Client: What surface of the target does this antibody cover?

Consultant: Mainly a helical face, with neighbouring strands and loops, on an exoribonuclease phosphorolytic domain-containing protein from Hyalella azteca. The structures and outcomes here come from a structural model, so they are plausible predictions that no measurement has confirmed.

Client: The target sequence is: MEEGNTSVVASVTGPTSGRVSARHHNKCNLEVQFCPCNGQPTIEERDVECIIGECIEEILASHLHPRATILLNIQELQSEHEHQLLTASLNGAVMALMDAGVQMQGLLAAVTCCYTHAGVVIVEPTALELQESKSSLVFVLESDTANVVACYQQGRLSVAEYTAVLNRAIEAAKEVFQFYRSEMLKRYSSHGCIDGQNEADYDYDPL

The starting antibody Fv is: VH: QVQLQQPGAELVKPGASVKLSCKASGYTDTRLVIHWVKQRPGHGLEWIGEIRFRFGTTNYNEKIQKKATLTADKSSSTAFMQLSSLTSEDSAVYYCARSEGYQPMDVWGAGTTVTVSS VL: DILLTQSPAILSVSPGERVSFSCRASQSLGRELHWYQQRTNGSPRLLIKYSKSLVSGIPSRFSGSGSGTDFTLSINSVESEDIANYYCQQTFSGQKTFGSGTKLEIK

In silico complex, binder last:
């Protein structure tokens, strides 16, 4: 998953039953590991792990895999900005879960935005644009409701400014969800079958 | 510095299809968006849709009958619009225009004049 | 479903006069409204972005104002090269709609 010059690789192991320390008798245990490109994890990398874990737990259908562990590994390849890294990591994680066939209650999309000192909302900003911005934001949005699951913000915005950025992020998230649907369709077509659902049923979000 | 190249004219028969091209020259990044805009003689500008090069995703004008299919070739930075089932009402100039992400259209092609006649 | 209403359809002014173009939106756009000029037989060109920001290379006699639902493009002192159609456009939504346009005539 790439965000400007930031890229990560995500992989999923499990569900497995071999992790005795995971004692959730009626649901799955999620473990998230973030691996920086050139060193040992720092406090900042542990924050990424926690954020991704909390967001992903919102959408897991954990009760379908009781007493199992899902291991989500995220390897940083390169990074220019922490918000780009968070966005690429979360979207990569969602894609890895889909590719592994993990049952989920819905999908998430992370979108990086910034608000400039000139009052311009930029979606998918470069690292320079993020550095020069009045405020930098990562929105985590849910596919079915467009609800904000999380927002990670640097800098201050008024309610009106925040709302302007959010509205743009909702629009940009639709692009990410559309990409997810396209990748799911390719997967079904390569297996030579199409289940009883189509892309239109999945895309009922009126936003 | 960035320029959009479009063919000048296309003559087509009613009921046929035509594929229009728009080549972006100069440096572009993954935030390249190509918009298509229709202008009938004596009329204003009508937004047809956009294709975003990041994922190849498309968005079309919901208020008009869909006649256009947008595609892109990332390796050549070229966008295409295929117009199908053409009628005389489709005779117009078709512009392509570039934006970066969700910004306004800051670079425009010269337009392709499509004439639908028997 | 955003509607942009430009008025009037035609403006006739003398050289050197100040002229203003109106664009009204059916809902609040914040500052996500932009202005384009299209001369006869030419491609549109971006004049003003985000309601107020003059694009590089555009003469300083052009200016923009407004936010929310009411937006104005102004030419401080009209020149003969300014004879053109002027369009507003919104990028607030995924539907990048244009206004109907206002034609500027000299004389």
């Amino acid at each position: 998953m790439e965000e400007g010059n930031t890229s990560v690789v995500a992989s999923v192991t499990g569900p497995t039953s071999g992790r005795v320390s995971a004692r959730h008798h009626n649901k799955c245990n999620l473990e998230v590991q973030f691996c920086p490109c050139n060193g040992q994890p720092t406090i900042e990398e542990r924050d990424v792990e926690c954020i991704i874990g909390e967001c992903i737990e919102e959408i897991l259908a954990s009760h379908l895999h009781p007493r199992a562990t899902i291991l989500l590994n995220i390897q940083e390849l390169q990074s220019e900005h922490e918000h780009q890294l968070l966005t690429a990591s979360l979207n990569g994680a969602v894609m890895a879960l889909m590719d592994a066939g993990v049952q989920m209650q819905g999908l998430l999309a992370a979108v990086t935005c910034c608000y400039t000192h000139a009052g311009v909302v930029i979606v998918e900003p470069t690292a320079l644009e993020l550095q020069e911005s009045k405020s930098s934001l990562v929105f985590v949005l849910e596919s079915d409701t467009a609800n904000v699951v999380a927002c990670y913000q640097q800098g201050r915005l008024s309610v009106a400014e925040y709302t302007a950025v959010l509205n743009r992020a909702i629009e940009a998230a639709k692009e990410v969800f559309q990409f997810y649907r396209s990748e799911m369709l390719k997967r079904y077509s390569s297996h030579g079958c199409i289940d009883g659902q189509n892309e239109a049923d999945y895309d009922y979000d009126p936003l | 510095q960035v320029q959009l190249q479009q063919p000048g004219a296309e003559l087509v028969k009613p009921g046929a299809s035509v594929k229009l091209s728009c080549k972006a020259s100069g440096y572009t990044d993954t935030r390249l968006v190509i918009h298509w805009v229709k202008q009938r003689p004596g009329h204003g500008l009508e937004w047809i849709g956009e294709i975003r090069f990041r994922f190849g995703t498309t968005n079309y004008n919901e208020k008009i009958q869909k006649k256009a299919t947008l595609t892109a070739d990332k390796s050549s930075s070229t966008a295409f619009m295929q117009l199908s089932s053409l009628t005389s009402e489709d005779s117009a100039v078709y512009y392509c225009a570039r934006s970066e992400g969700y910004q306004p259209m800051d670079v425009w092609g010269a337009g392709t004049t499509v004439t639908v006649s028997s | 479903d955003i509607l942009l209403t430009q008025s009037p359809a035609i403006l006739s002014v003398s050289p050197g006069e100040r002229v203003s173009f109106s664009c009204r939106a059916s809902q609040s756009l914040g500052r996500e409204l932009h202005w384009y000029q299209q001369r006869t037989n030419g491609s549109p060109r971006l004049l003003i972005k985000y309601s107020k920001s003059l694009v590089s290379g555009i003469p300083s006699r052009f200016s923009g104002s407004g936010s929310g639902t009411d937006f104005t493009l102004s030419i401080n002192s009209v020149e003969s090269e300014d004879i053109a159609n002027y369009y507003c456009q919104q990028t607030f939504s995924g539907q990048k709609t244009f206004g109907s346009g206002t034609k500027l005539e000299i004389k």

Consultant: Numbering runs sequentially along each chain. Residues marked heavy or light are the binder's, and all others are the target's. Each design is compared with the running best, initially this starting antibody.

Client: What happens with heavy arginine 52 to histidine and heavy tyrosine 102 to lysine?

Consultant: Heavy Arg52 rests against Glu175, while heavy Tyr102 lies across Val123, Arg168 and Ala172 and hydrogen-bonds to Glu175. Computed binding goes down sharply, and the model cannot place the antibody reliably. Lysine probably makes a poor substitute for a broad ring, especially near positive Arg168, though either edit could be responsible.

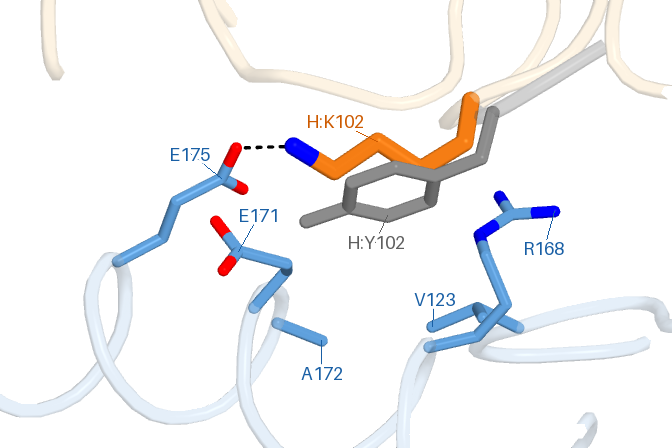
Heavy tyrosine 102 to lysine is shown near Val123, Arg168 and Glu175, with the old side chain gray, the new one orange and target residues blue. Only one of the repeated predictions is pictured each time, with dashes for its possible hydrogen bonds; the text follows the consensus of the predictions, so the two can differ.

Client: And light glutamate 32 to lysine, with light glycine 94 to asparagine?

Consultant: Light Glu32 forms a salt bridge with Arg168, and light Gly94 grazes Glu171. This design comes out far behind in the prediction, with no dependable pose. A likely cause is that lysine turns attraction to Arg168 into repulsion.

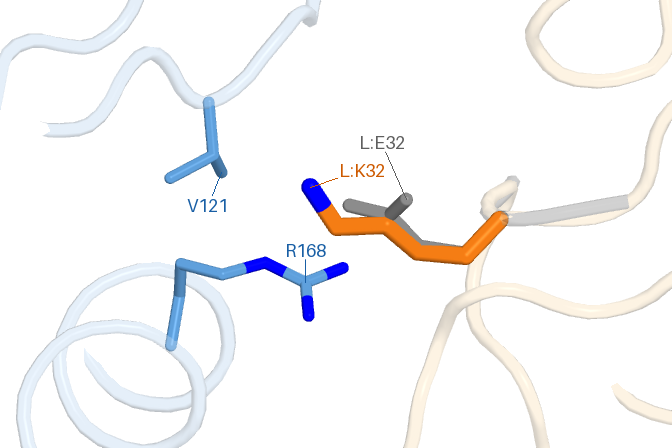
Light glutamate 32 to lysine is laid onto the earlier pose beside Val121 and Arg168.

Client: How about heavy threonine 57 to valine and light glycine 94 to glutamine?

Consultant: Heavy Thr57 sits against Glu175 and Gln178 and hydrogen-bonds to the former; light Gly94 hardly reaches Glu171. Computed binding goes up, and both edits enter the running best. Valine keeps the packing without the hydrogen bond, and glutamine now leans on Glu171. The added surface contact may outweigh the lost bond.

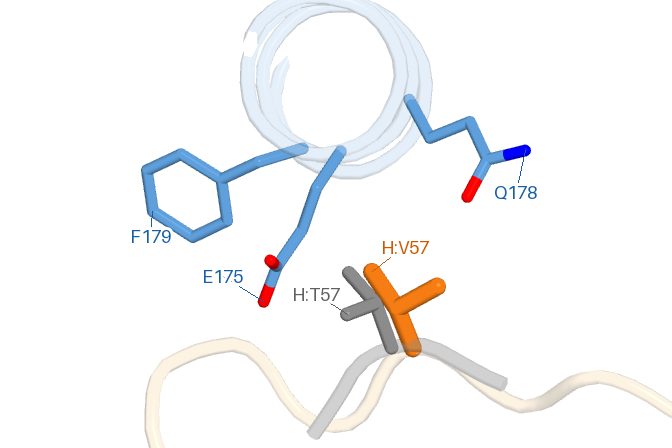
Heavy threonine 57 to valine is shown with Glu175, Gln178 and Phe179.

Client: What about light arginine 31 to lysine and light glutamate 32 to glutamine?

Consultant: Light Arg31 hydrogen-bonds to the backbone of Ala118, and light Glu32 pairs with Arg168. The pair falls far behind in the prediction. Neither new residue holds a lasting contact. These are chemically modest edits, but together they seem to release the loop from both anchors.

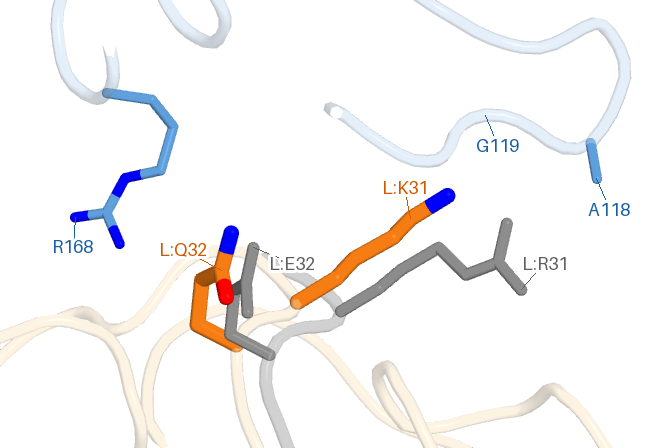
Light arginine 31 to lysine and light glutamate 32 to glutamine appear with Ala118, Gly119 and Arg168.

Client: Suppose we take heavy valine 57 to arginine and light arginine 31 to tryptophan?

Consultant: Heavy Val57 rests on Glu175 and Gln178, and light Arg31 bonds to the Ala118 backbone. Computed binding goes down. The new arginine keeps the packing and adds a hydrogen bond to Gln178, but heavy Arg52 stops packing on Glu175, and tryptophan only brushes Ala164. Those losses probably outweigh the gain.

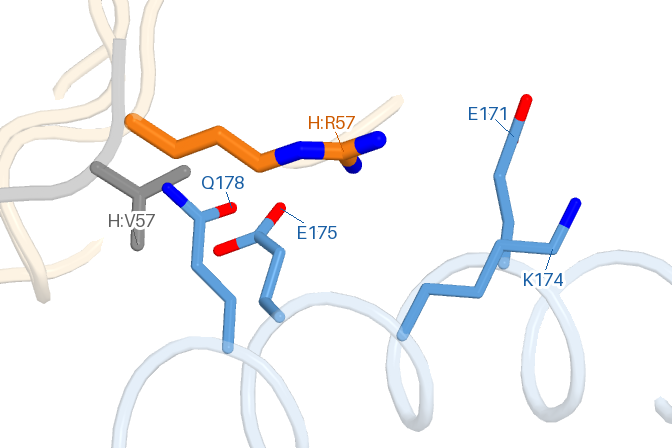
Heavy valine 57 to arginine is shown with Glu171, Lys174, Glu175 and Gln178.

Client: How do heavy phenylalanine 55 to tyrosine and light leucine 29 to isoleucine fare?

Consultant: Heavy Phe55 nestles against Glu175, Val176 and Phe179, whereas light Leu29 has no regular partner on the target. The design comes out behind in the prediction. Tyrosine touches Met1 and Phe179 instead, isoleucine gains nothing, and heavy Tyr102 and light Gln94 both stop packing on Glu171. The hydroxyl may fit this largely greasy patch poorly.

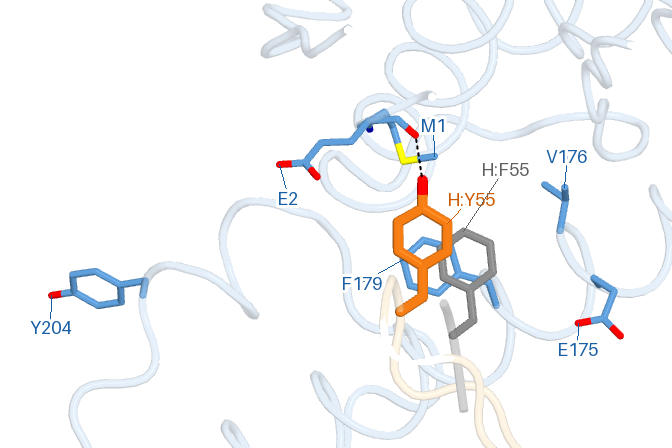
Heavy phenylalanine 55 to tyrosine appears among Met1, Glu175, Val176 and Phe179.

Client: What of heavy tyrosine 27 to histidine with heavy arginine 52 to tyrosine?

Consultant: Heavy Tyr27 makes no lasting target contact, while heavy Arg52 both packs and forms a salt bridge with Glu175. Computed binding goes down steeply, leaving the pose uncertain. Both designs with a ring at heavy 52 fare badly, which suggests that a flexible, positive side chain suits this acidic spot, though each carries a second edit.

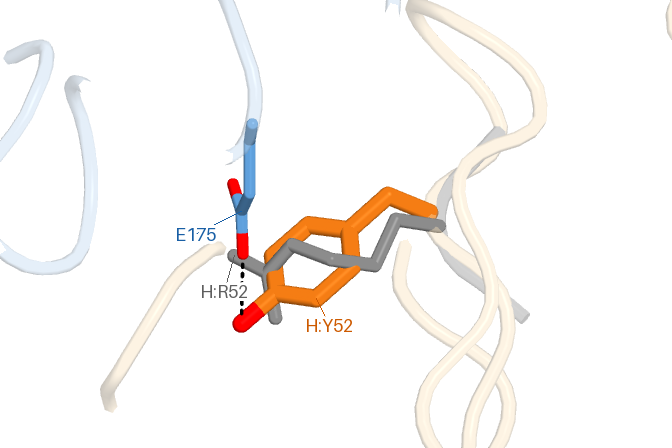
Heavy arginine 52 to tyrosine is shown beside Glu175.

Client: And heavy aspartate 29 to glutamine, plus heavy arginine 31 to tyrosine?

Consultant: Heavy Asp29 has no steady hold on the target. Heavy Arg31 lies against Glu124, hydrogen-bonds to its backbone and forms a salt bridge with Glu129. In the prediction this lands far behind, without a trustworthy pose. Tyrosine cannot supply the charge pairing that this running best appears to rely on.

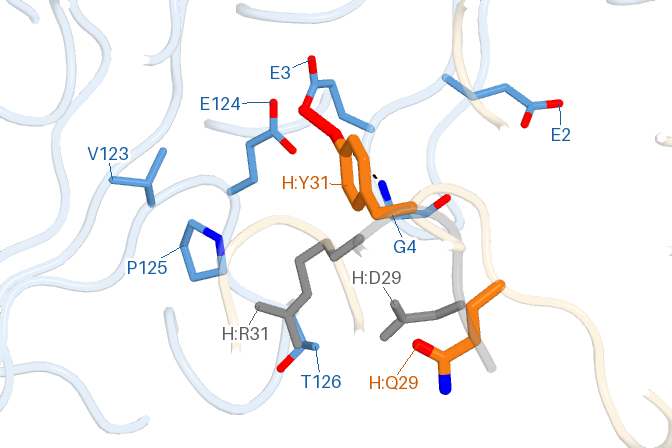
Heavy arginine 31 to tyrosine and heavy aspartate 29 to glutamine appear near Glu3, Val123 and Glu124.

Client: What about heavy arginine 31 to isoleucine with light tyrosine 50 to phenylalanine?

Consultant: Heavy Arg31 holds Glu124 and Glu129, and light Tyr50 rests on Val120. Computed binding goes down a long way, and no pose is convincing. Removing the arginine probably matters while it makes those contacts, although the missing light-chain hydroxyl could contribute.

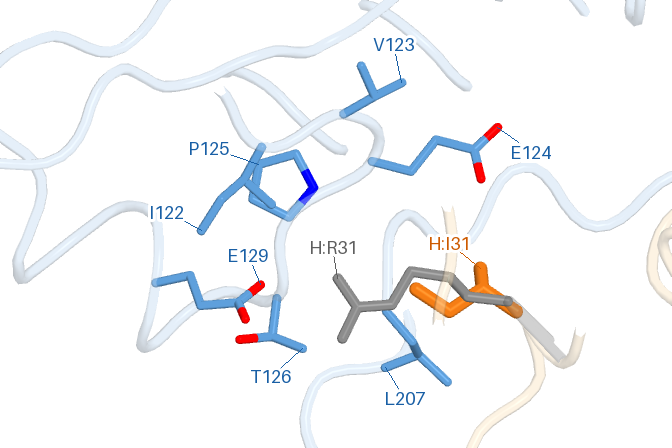
Heavy arginine 31 to isoleucine is laid onto the earlier pose near Val123, Glu124 and Glu129.

Client: How about heavy arginine 54 to serine and light phenylalanine 92 to leucine?

Consultant: Heavy Arg54 lies against Glu124 in a salt bridge, and light Phe92 skims Arg168 and Glu171. The result is far behind in the prediction. Leucine's backbone hydrogen-bonds to Arg168, but serine loses steady contact and heavy Tyr102 stops packing on Glu171. Serine is short and uncharged, so the broken salt bridge is the likelier cause.

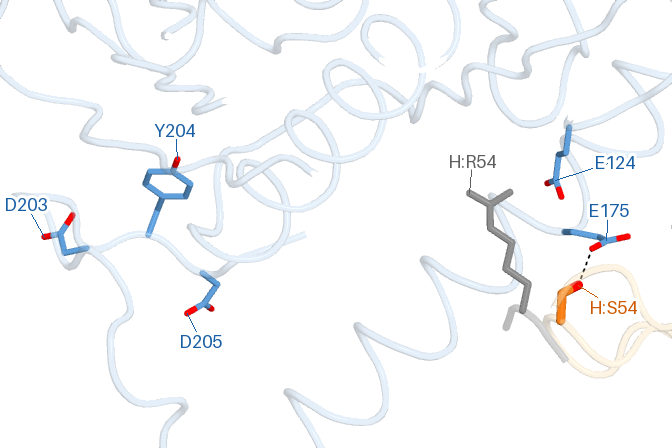
Heavy arginine 54 to serine is shown with Glu124, Glu175 and Asp205.

Client: And heavy tyrosine 102 to phenylalanine, with light phenylalanine 92 to glutamine?

Consultant: Heavy Tyr102 covers Val123, Glu171 and Ala172, while light Phe92 only skims Arg168 and Glu171. Computed binding stays about level, so the running best stands. Phenylalanine covers the same residues plus Arg168, glutamine remains marginal, and light Gln94 stops packing on Glu171. At heavy 102, the ring seems to matter more than the hydroxyl.

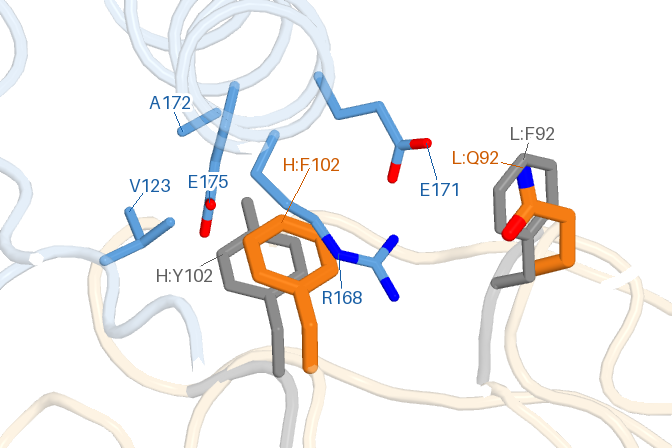
Heavy tyrosine 102 to phenylalanine and light phenylalanine 92 to glutamine appear with Val123, Arg168, Glu171 and Ala172.

Client: What happens with light glycine 30 to valine and light glutamate 32 to glutamine?

Consultant: Light Gly30 has no regular target contact, and light Glu32 pairs with Arg168. This design comes out ahead in the prediction and becomes the running best. The pose shifts: valine settles on Ala160 and Glu161, and glutamine hydrogen-bonds to the Gly119 backbone. Heavy Phe55 gains Gln178, and heavy Val57 and heavy Asn59 reach Lys174. Meanwhile heavy Arg31 loses its Glu124 packing and Glu129 salt bridge, and heavy Arg52 its Glu175 salt bridge.

The same glutamine fares badly alongside lysine at light 31. Its salt bridge therefore looks expendable when light Arg31 stays and valine adds a foothold.

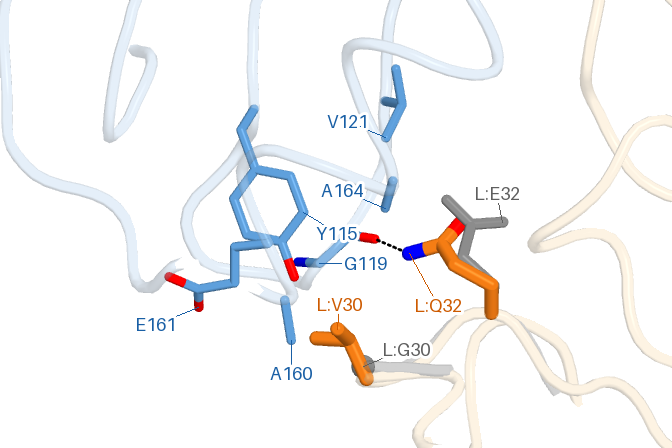
Light glycine 30 to valine and light glutamate 32 to glutamine appear near Gly119, Ala160 and Glu161, with the old binder laid onto the new pose.

Client: How do heavy asparagine 59 to glutamine and light threonine 91 to aspartate do?

Consultant: Heavy Asn59 hydrogen-bonds to Lys174, and the backbone of light Thr91 to Arg168. Computed binding goes up, and both edits are carried forward. The two bonds persist, while heavy Tyr102 loses one to the Ala172 backbone, so the contacts do not explain the gain. A negative charge near Arg168 might help.

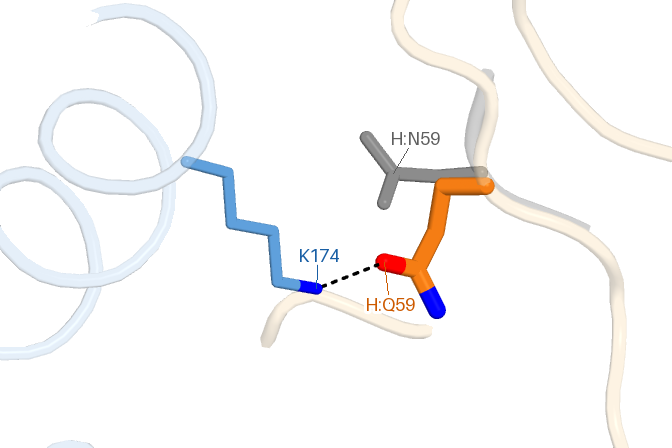
Heavy asparagine 59 to glutamine is shown beside Lys174.

Client: What about heavy glycine 101 to asparagine and light serine 53 to glutamine?

Consultant: Neither original residue keeps in touch with the target. The design comes out about even in the prediction and is not kept. Asparagine hydrogen-bonds to the Val123 backbone, glutamine grazes Val120, and heavy Glu50 no longer sits close to the like charge of Glu171. These look helpful, but perhaps the cost of taking polar groups out of water offsets them.

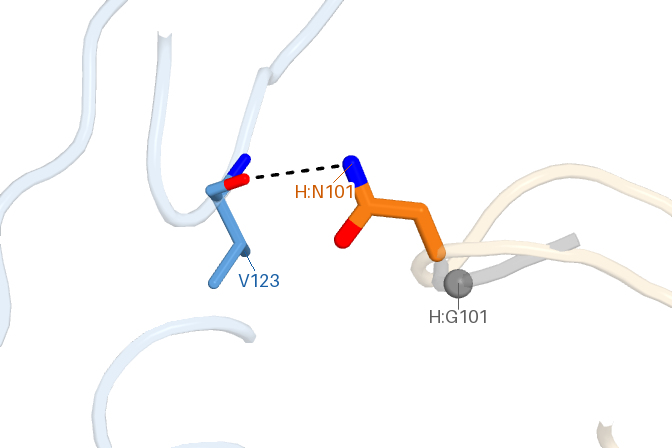
Heavy glycine 101 to asparagine is shown beside Val123.

Client: And heavy valine 33 to glycine with light lysine 96 to tyrosine?

Consultant: Heavy Val33 has no lasting target contact. Light Lys96 forms a salt bridge with Glu171 but also sits near positive Arg168. Computed binding hardly moves, and the running best stays. Glycine gains no contact, tyrosine just brushes both of lysine's neighbours, and heavy Gln103 gains a hydrogen bond to the Val121 backbone. Losing an attraction and a repulsion together may roughly cancel.

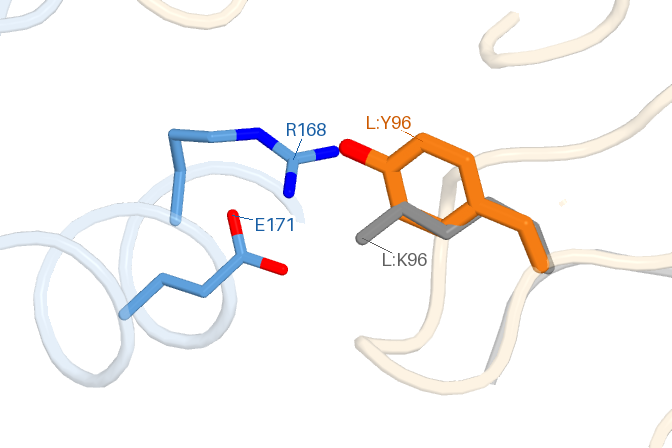
Light lysine 96 to tyrosine is shown with Arg168 and Glu171.

Client: How about heavy glutamine 59 to asparagine and light glutamine 94 to proline?

Consultant: Both glutamines hydrogen-bond to Lys174, and light Gln94 also leans on Glu171. The prediction puts this neither ahead nor behind, so it is set aside. Asparagine keeps its bond, while proline keeps only the packing. Around Arg168, light Asp91 gains a salt bridge, light Ser93 loses a backbone hydrogen bond, and light Lys96 is no longer close. The trades seem to balance.

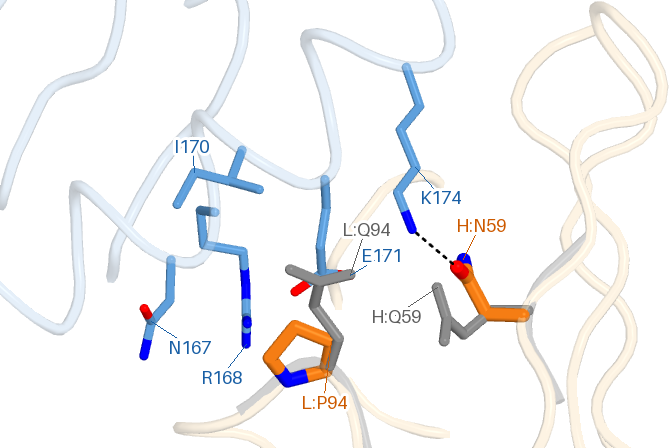
Light glutamine 94 to proline and heavy glutamine 59 to asparagine appear with Arg168, Glu171 and Lys174.

Client: What of heavy arginine 31 to threonine with heavy arginine 52 to lysine?

Consultant: Heavy Arg31 now only grazes Val123, and heavy Arg52 rests on Glu175. Computed binding is essentially unchanged, and neither edit is kept. Threonine makes no steady contact, while lysine retains the packing and adds a salt bridge to Glu171. Light Asp91, Ser93 and Lys96 rearrange around Arg168 as in the previous design. Heavy Arg31 is probably dispensable since the pose shifted, and lysine preserves the charge at heavy 52.

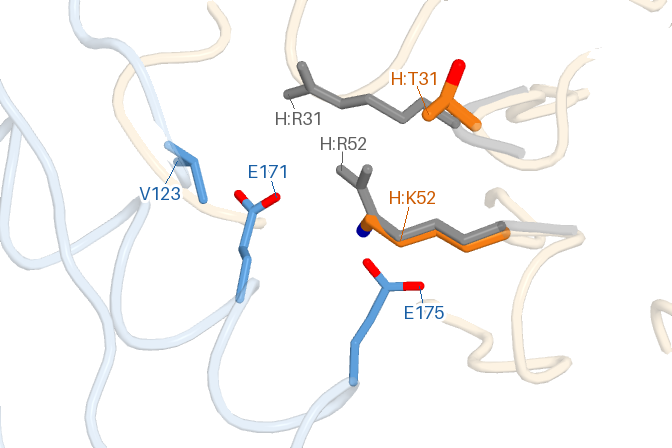
Heavy arginine 31 to threonine and heavy arginine 52 to lysine appear with Val123, Glu171 and Glu175.

Client: Which design is best overall?

Consultant: The one with heavy Val57 and Gln59 and light Val30, Gln32, Asp91 and Gln94. It comes out far ahead of the start in the prediction, with a confidently modelled interface. Its sequence is: VH: QVQLQQPGAELVKPGASVKLSCKASGYTDTRLVIHWVKQRPGHGLEWIGEIRFRFGVTQYNEKIQKKATLTADKSSSTAFMQLSSLTSEDSAVYYCARSEGYQPMDVWGAGTTVTVSS VL: DILLTQSPAILSVSPGERVSFSCRASQSLVRQLHWYQQRTNGSPRLLIKYSKSLVSGIPSRFSGSGSGTDFTLSINSVESEDIANYYCQQDFSQQKTFGSGTKLEIK

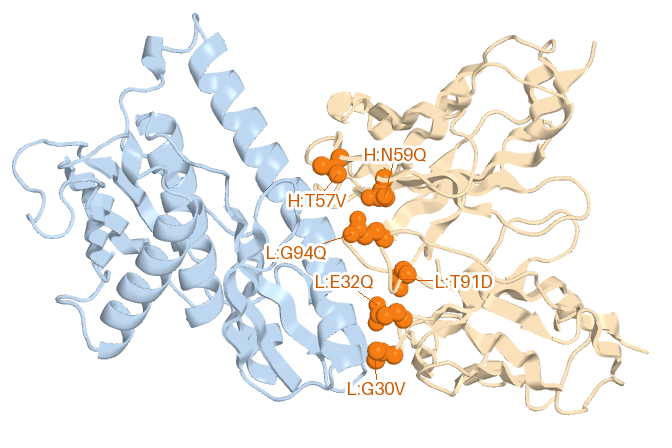
The final complex shows the target in pale blue, the binder in pale orange and the side chains that differ from the start as orange spheres.

Client: So what does this target want from a binder?

Consultant: The edits come in pairs, so individual preferences are inferences. The predictions favor an aromatic ring at heavy 102, spanning Val123, Arg168, Glu171 and Ala172, and phenylalanine at heavy 55 against Glu175, Gln178 and Phe179. They favor positive side chains facing the acids: arginine at heavy 54 for Glu124, and arginine or lysine at heavy 52 for Glu175.

Compact valines suit heavy 57 and light 30, against the helical face. An amide at heavy 59 meets Lys174, and glutamine or proline at light 94 covers Glu171. Arginine at light 31 holds the Ala118 backbone, while the backbone of light 91 to 93 engages Arg168, with aspartate a plausible match at light 91.

The predictions argue against lysine at heavy 102 or light 32, rings at heavy 52, tyrosine at heavy 55, and giving up heavy Arg54 or light Arg31. They also argue against removing salt bridges, such as those of heavy Arg31 and light Glu32, unless other contacts take their place.